The surface this binder covered was mostly helical, with hydrophobic valine, leucine and isoleucine side chains lying among acidic ones and a short stretch of loop alongside. It belonged to a putative GTP cyclohydrolase 1 type 2 from Eubacteriales, and the sequence used may be just one domain of that protein.

Target sequence: MDLSNITQVKLEIYTPAEYIVVLRDSLTALGACKIGSYDHVISWQETKGCWRPLEDSNPFQGEKGSICTGEEVKLEVRCPVGLVSEAQKVIREIHPYEEPVINIIPLINDWFE

Starting minibinder, 69 residues: GVVKELTFVEDGERGTIKLVRLPSSDYMYAVLRYGGKKYAFDIDPDYNADTSNKKLRRLAERKLRELNQ

Here is the predicted structure of the unmutated complex.
Amino acid sequence: MDLSNITQVKLEIYTPAEYIVVLRDSLTALGACKIGSYDHVISWQETKGCWRPLEDSNPFQGEKGSICTGEEVKLEVRCPVGLVSEAQKVIREIHPYEEPVINIIPLINDWFE
Amino acid sequence: GVVKELTFVEDGERGTIKLVRLPSSDYMYAVLRYGGKKYAFDIDPDYNADTSNKKLRRLAERKLRELNQ
Repeated sequence: MDLSNITQVKLEIYTPAEYIVVLRDSLTALGACKIGSYDHVISWQETKGCWRPLEDSNPFQGEKGSICTGEEVKLEVRCPVGLVSEAQKVIREIHPYEEPVINIIPLINDWFE
Repeated sequence: GVVKELTFVEDGERGTIKLVRLPSSDYMYAVLRYGGKKYAFDIDPDYNADTSNKKLRRLAERKLRELNQ
């Protein structure tokens, strides 16, 4: 797969719901979250998840050694490829978790225009 | 980067609150560190590098009250 022709990615960010707005605003200010003549473009959906903090972790929630469950949102954002490195830094500075889940998914939309 | 920072004490525990501005942008947000945890949040656009320590202290106190609910 030749990724050199990818201009946009989808970021999937799993986060407590109270962080949706600060992430939307910060990523928009960075230049992400734009679709045509619209900015602040995000979507999210409620999710349930589980995790087990390992002994060398500093968990925001949950007890080491036990499987925890919780509710978060999956926040989805479109981001230009050139901004992804800085977007990740910003997300990690804002996100409450030690190891936030951030998925970077290439988009091939421009190939069909 | 960090444009303003205040160290404070609440209930005998030291914390910090920072105002952070994104590169090449006027957008800012706050980061509160207290109790070994980090909390980032949007702030009113009239916060800036000239914001008084008293105003920053009140921002930190308000956030801590929200977290205790």

All structures and binding effects here were computed, and only experiments could confirm them.

The starting binder met the target with its strands. Leu22 on strand 2 lay against target Ser26 and Val90. On strand 3, Tyr27 covered target Asp25, Ser26 and Ala29, and Tyr29 touched target Val22 and Ile94. Strand 4 placed Lys37 and Tyr39 against target Phe60, Ala40 against target Ile94, and Asp42 beside target Val21, Val22 and Asp25, while Lys38 hydrogen bonded to the target backbone.

The first variant, Y27S+D42K, was predicted to bind far more weakly than the start. A lysine at binder position 42 could in principle complement target Asp25, but serine removed the ring that had covered that helix. No reliable bound structure emerged, so the lost packing was only a possible cause.

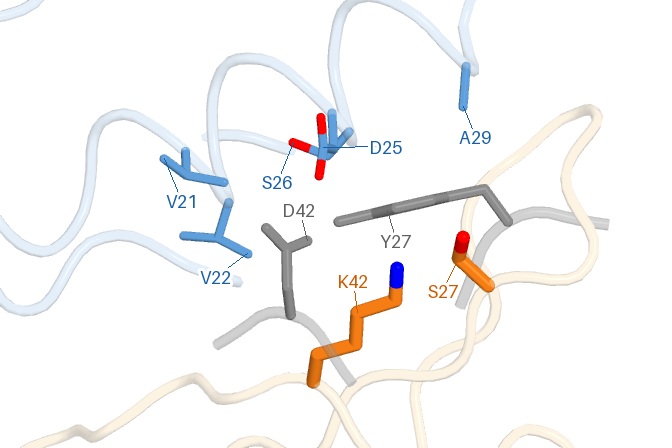
Y27S+D42K near target Val22, Asp25, Ser26 and Ala29, with old side chains in gray, new ones in orange and target residues in blue. Here and below, any dashes link polar atoms that lie close in one sampled model; the description keeps to bonds found in a majority of the models.

With Y29F+A40R, predicted affinity fell sharply. Both original residues had rested on target Ile94. One substitution removed a hydroxyl and the other swapped a methyl group for a long, charged chain, which may have been hard to fit against an isoleucine. The binder could not be placed with confidence.

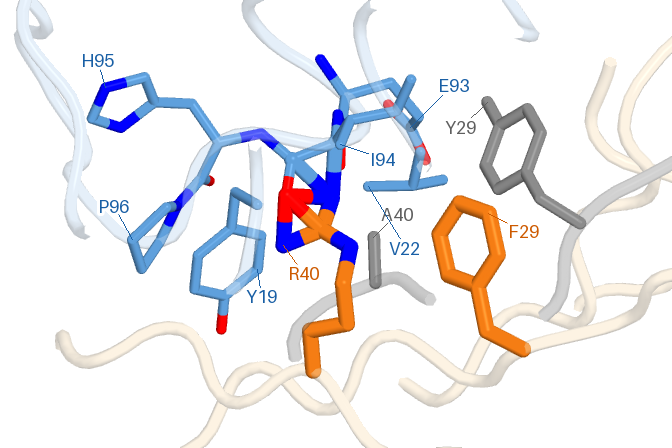
Y29F+A40R with target Tyr19, Val22, Glu93 and Ile94.

M28A+D42N improved predicted binding and became the best design so far. Binder Asp42 had held a negative charge close to target Asp25, whereas the similarly sized, neutral Asn42 hydrogen bonded to it and stayed against target Val22. Elsewhere, binder Lys18 gained a salt bridge to target Glu93, Tyr29 traded target Val22 for Glu93, and Tyr39 left target Phe60. Relief of repulsion was a plausible explanation, although position 28, with no steady target contact before or after, could have contributed indirectly.

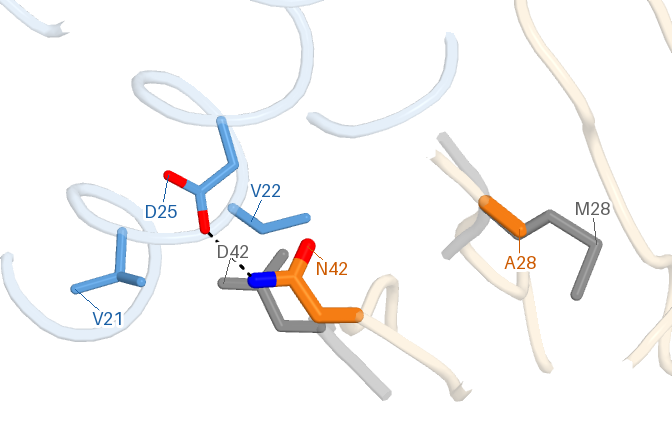
M28A+D42N with target Val21, Val22 and Asp25.

On that background, Y29F+A40I made the modelled interaction much weaker. Binder Tyr29 now hydrogen bonded to target Glu93, which a phenylalanine side chain cannot do, and isoleucine added branched bulk where alanine already reached target Ile94. Either could have mattered, and the predicted complex was too uncertain to separate them.

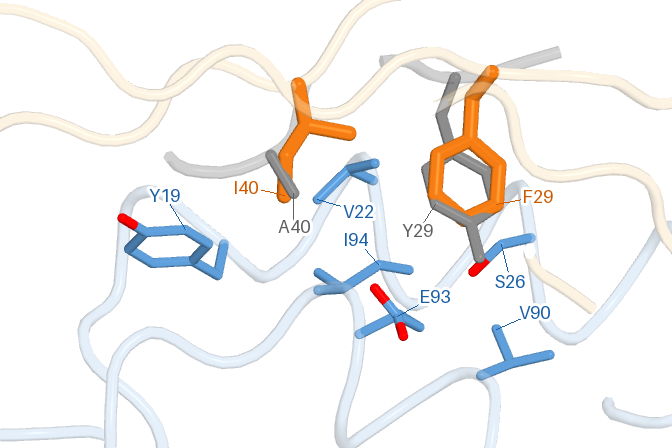
Y29F+A40I beside target Val22, Val90, Glu93 and Ile94.

Predicted affinity rose with V20T+P23R, and both substitutions were carried forward. Binder Val20 had only grazed target Glu93, while threonine offered it a hydrogen bond from a side chain of similar shape. In the binder loop, Pro23 had made no steady contact, but Arg23 lay along target Leu30 and formed a salt bridge with Glu86. Binder Leu22 also gained packing on target Ala29 and Val90, and the Lys18 salt bridge disappeared. Which of these changes mattered could not be told from this pair.

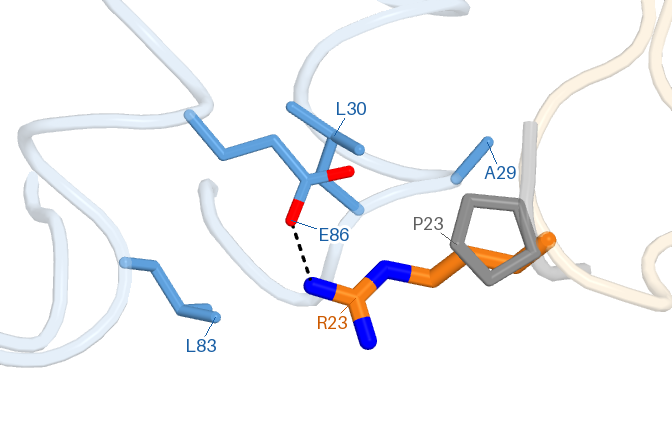
P23R with target Ala29, Leu30, Leu83 and Glu86.

Y29W+N42W greatly reduced predicted binding relative to the best design so far. It replaced the binder's hydrogen bonding partners for target Glu93 and Asp25 with large indoles. Crowding and lost polar contacts were both reasonable suspects, but there was no trustworthy structure to inspect.

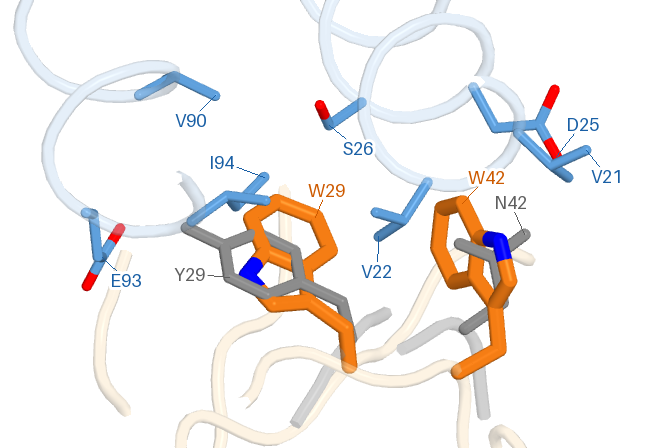
Y29W+N42W among target Val22, Asp25, Glu93 and Ile94.

For Y27E+Y29R, the modelled interaction got far weaker. Binder Tyr27 had packed along a target helix and hydrogen bonded to its backbone at Val22 and Ser26. Glutamate may have been repelled by target Asp25, and any attraction between Arg29 and target Glu93 apparently failed to make up for losing both rings. The binding geometry was unresolved.

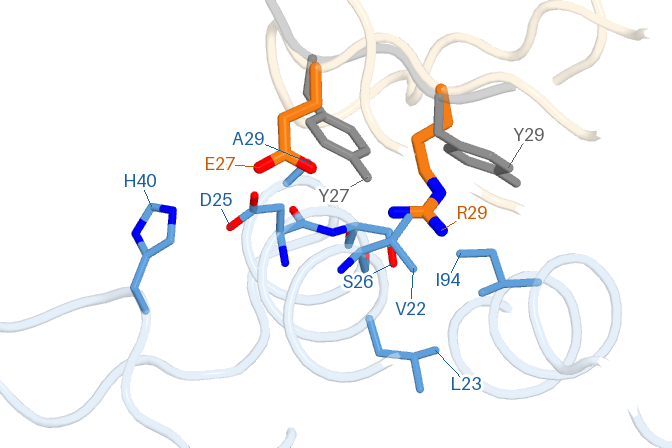
Y27E+Y29R laid onto the earlier design's pose, with target Val22, Asp25, Ser26, Ala29 and Ile94.

S25V+N42I brought a large fall in predicted affinity. Binder Ser25, in a loop, had merely brushed target Ala29, whereas Asn42 had hydrogen bonded to target Asp25. Isoleucine has no polar group to offer that carboxylate, a possible explanation that the uncertain model could not confirm.

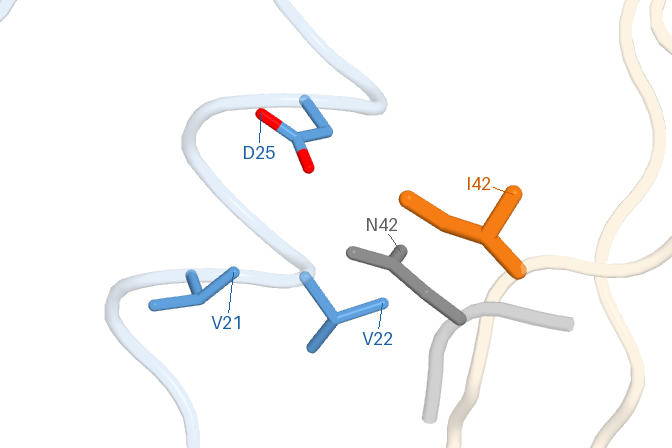
N42I beside target Val21, Val22 and Asp25.

The variant Y27Q+Y29K was predicted to bind much more weakly, and it settled into no convincing orientation. Glutamine and lysine can both donate hydrogen bonds, but they are flexible and lack the flat faces the tyrosines had presented to target Ala29 and Ile94. This suggested that polar groups alone were not enough.

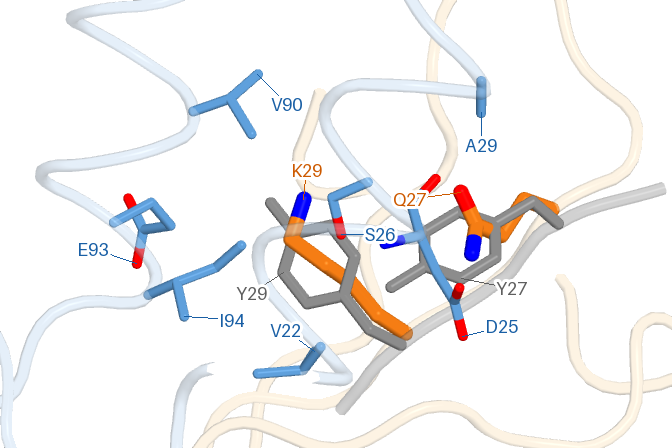
Y27Q+Y29K with target Asp25, Ser26, Ala29, Glu93 and Ile94.

Combining R23M+Y29R reduced predicted binding severely. Methionine could not keep the salt bridge to target Glu86, and arginine replaced the binder ring that lay on target Glu93 and Ile94. No dependable complex was obtained, though position 29 was a common thread with several earlier losses.

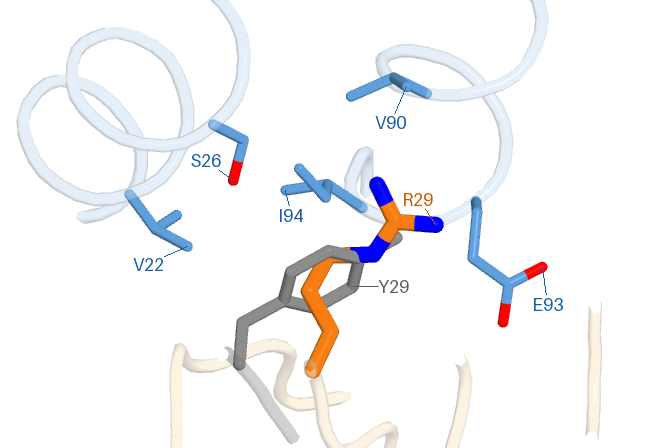
Y29R near target Val22, Ser26, Glu93 and Ile94.

With S25M+Y29V, predicted affinity dropped steeply. Binder Val29 touched target Val22 but lost the tyrosine's contacts with Glu93 and Ile94, and Met25 found no steady partner. Binder Thr20 lost its hydrogen bond and Leu22 came off target Leu30 and Val90, while binder Ser24 reached target Ala29 and Tyr27 reached target His40. The binder appeared to have shifted, perhaps because Tyr29 no longer anchored it.

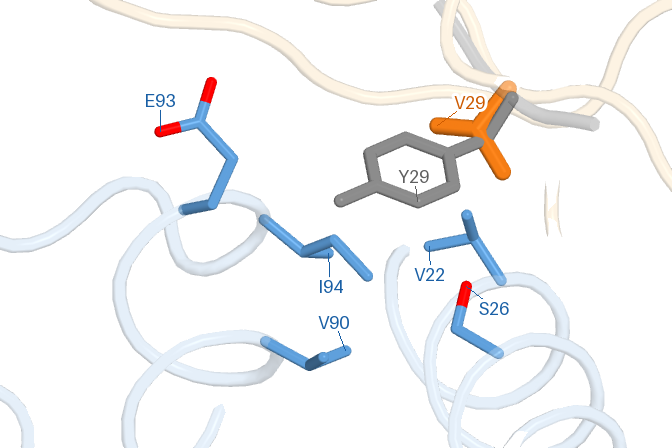
Y29V with target Val22, Val90, Glu93 and Ile94.

R23M+A40F left the modelled interaction far weaker, with the binder's placement in doubt. Besides removing the charge that paired with target Glu86, it put a phenyl ring where a methyl group had sufficed to touch target Ile94. There was probably too little room.

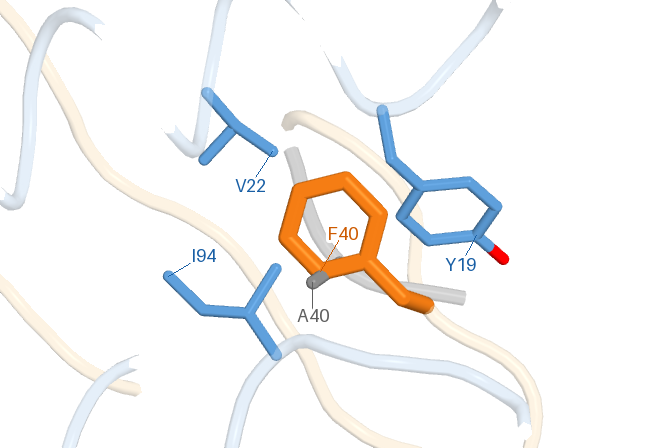
A40F beside target Tyr19, Val22 and Ile94.

After T20V+R23S, predicted binding was essentially unchanged, and the best design so far kept Thr20 and Arg23. The variant gave up their hydrogen bond to target Glu93 and salt bridge to Glu86, along with packing on target Leu30 and Val90. In return, binder Lys18 paired with target Glu93 again and Ser25 settled against target Ala29. These contacts may have compensated, or the earlier gain may have owed something to simply removing the proline.

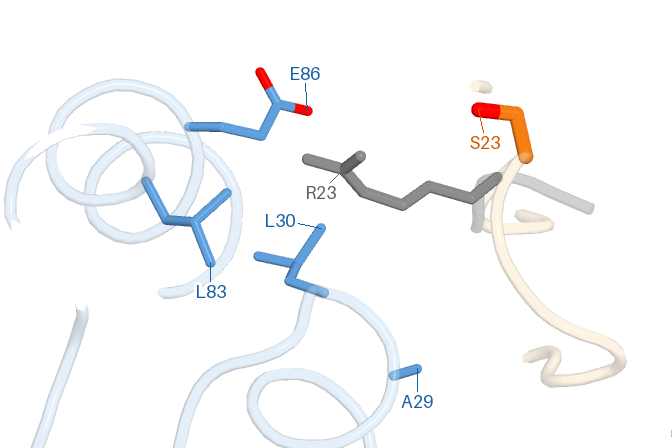
R23S with target Ala29, Leu30, Leu83 and Glu86.

L22F+Y39L was predicted to bind more weakly. Binder Phe22 touched target Ser26, Ala29, Leu30 and Val90 just as leucine had, and position 39 only skimmed target Tyr19 either way. Binder Tyr29 gained contact with target Val22 and Ser26, but Arg23 lost its hold on target Leu30 and Glu86, possibly displaced by the larger neighbouring ring.

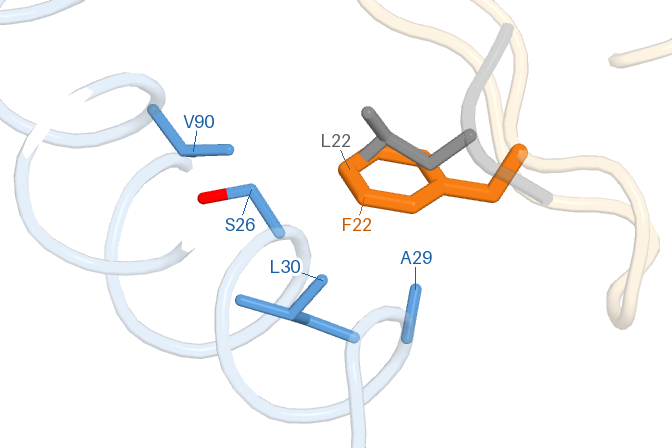
L22F among target Ser26, Ala29, Leu30 and Val90.

Predicted affinity fell with L22Y+N42D. Binder Tyr22 gained a hydrogen bond to the backbone of target Ser26 but left Val90, and Asp42 brought a like charge back beside target Asp25. Binder Thr20 lost its hydrogen bond and Arg23 again lost its contacts. Both the aromatic bulk and the repulsion could have contributed.

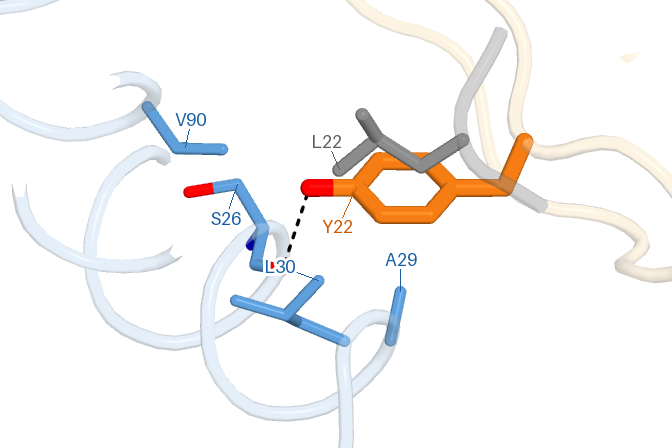
L22Y with target Ser26, Ala29, Leu30 and Val90.

A40I+F41I, on strand 4, greatly weakened the modelled interaction and gave no credible bound arrangement. Binder Phe41 had hardly touched target Val22, while Ala40 had sat directly on target Ile94. Crowding at position 40 fitted the other enlargements there, although Phe41 may also have supported the binder's fold.

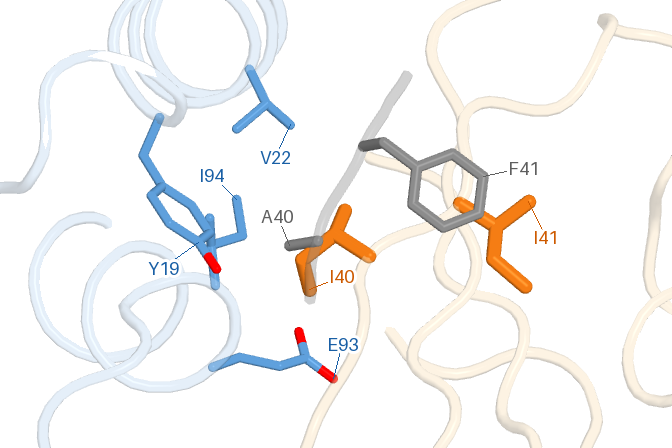
A40I+F41I near target Tyr19, Val22, Glu93 and Ile94.

L19I+L22I was predicted to bind more tightly and became the best design so far. Binder position 19 made no steady target contact with either residue, and Ile22 kept leucine's partners, target Ser26, Ala29, Leu30 and Val90. Binder Tyr29 gained packing on target Ser26, but otherwise the contacts explained little. Beta-branched residues tend to favor strands, so the isoleucines may have steadied strand 2.

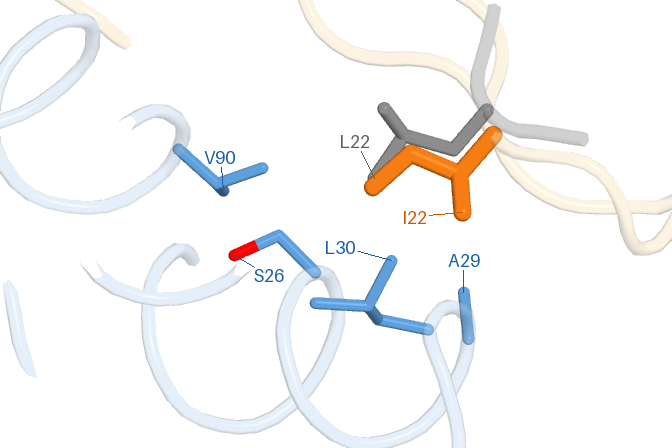
L22I among target Ser26, Ala29, Leu30 and Val90.

Adding V31I+F41G sharply reduced predicted binding. Binder Ile31 kept valine's contact with target Glu93 and also reached Ile94, position 41 remained marginal to target Val22, and binder Ile22 lost target Ser26. Such small changes did not account for so large a loss. Glycine may have destabilized strand 4 by removing a large side chain and loosening the backbone.

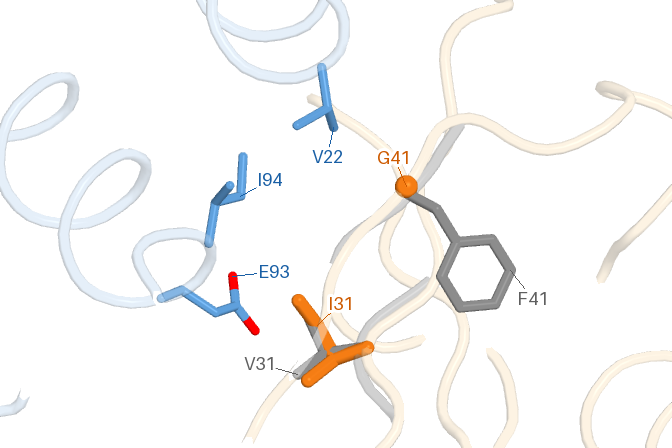
V31I+F41G with target Val22, Glu93 and Ile94.

For K38M+A40L, predicted affinity was far lower, and the complex could not be modelled reliably. Binder Lys38 had hydrogen bonded to the backbone of target Arg92, Glu93 and His95 at the end of a helix, a role methionine's side chain cannot fill. Leucine also enlarged position 40 against target Ile94, so either substitution could have been responsible.

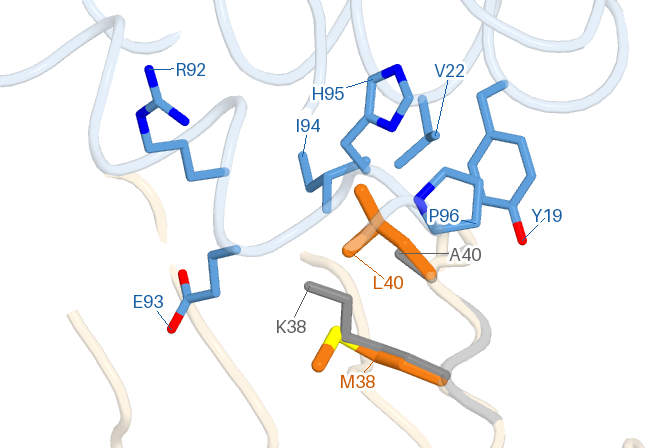
K38M+A40L laid onto the earlier design's pose, with target Arg92, Glu93, Ile94 and His95.

The best design overall carried L19I+V20T+L22I+P23R+M28A+D42N. It had a confidently modelled interface and was predicted to bind far more tightly than the start.

Final sequence: GVVKELTFVEDGERGTIKITRIRSSDYAYAVLRYGGKKYAFNIDPDYNADTSNKKLRRLAERKLRELNQ

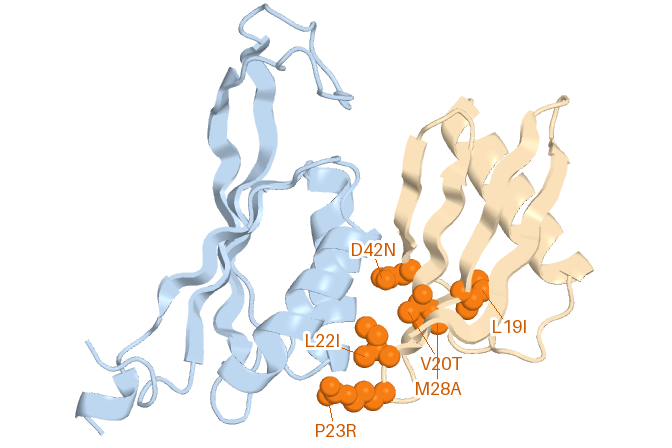
The whole final complex, with the target in pale blue, the binder in pale orange and side chains that differ from the start as orange spheres.

Taken together, the predictions favored a binder with tyrosines at positions 27 and 29, each combining ring packing with a hydrogen bond: Tyr27 along target Asp25, Ser26 and Ala29, bonded to the backbone of Val22, and Tyr29 at target Glu93 and Ile94. They also favored keeping a small Ala40 against target Ile94, Lys38 at the end of that helix and Val31 against target Glu93, with a neutral, polar Asn42 facing target Asp25. Binder position 22 did best with an aliphatic side chain over target Leu30 and Val90. Thr20 and Arg23 complemented target Glu93 and Glu86, but could be replaced together at little predicted cost.

The changes to avoid in the binder were replacing either of those tyrosines, enlarging position 40, putting an aromatic ring at 22, a charged or bulky hydrophobic residue at 42, or replacing Phe41. Because substitutions always came in pairs, these preferences remained inferences from the pattern across variants.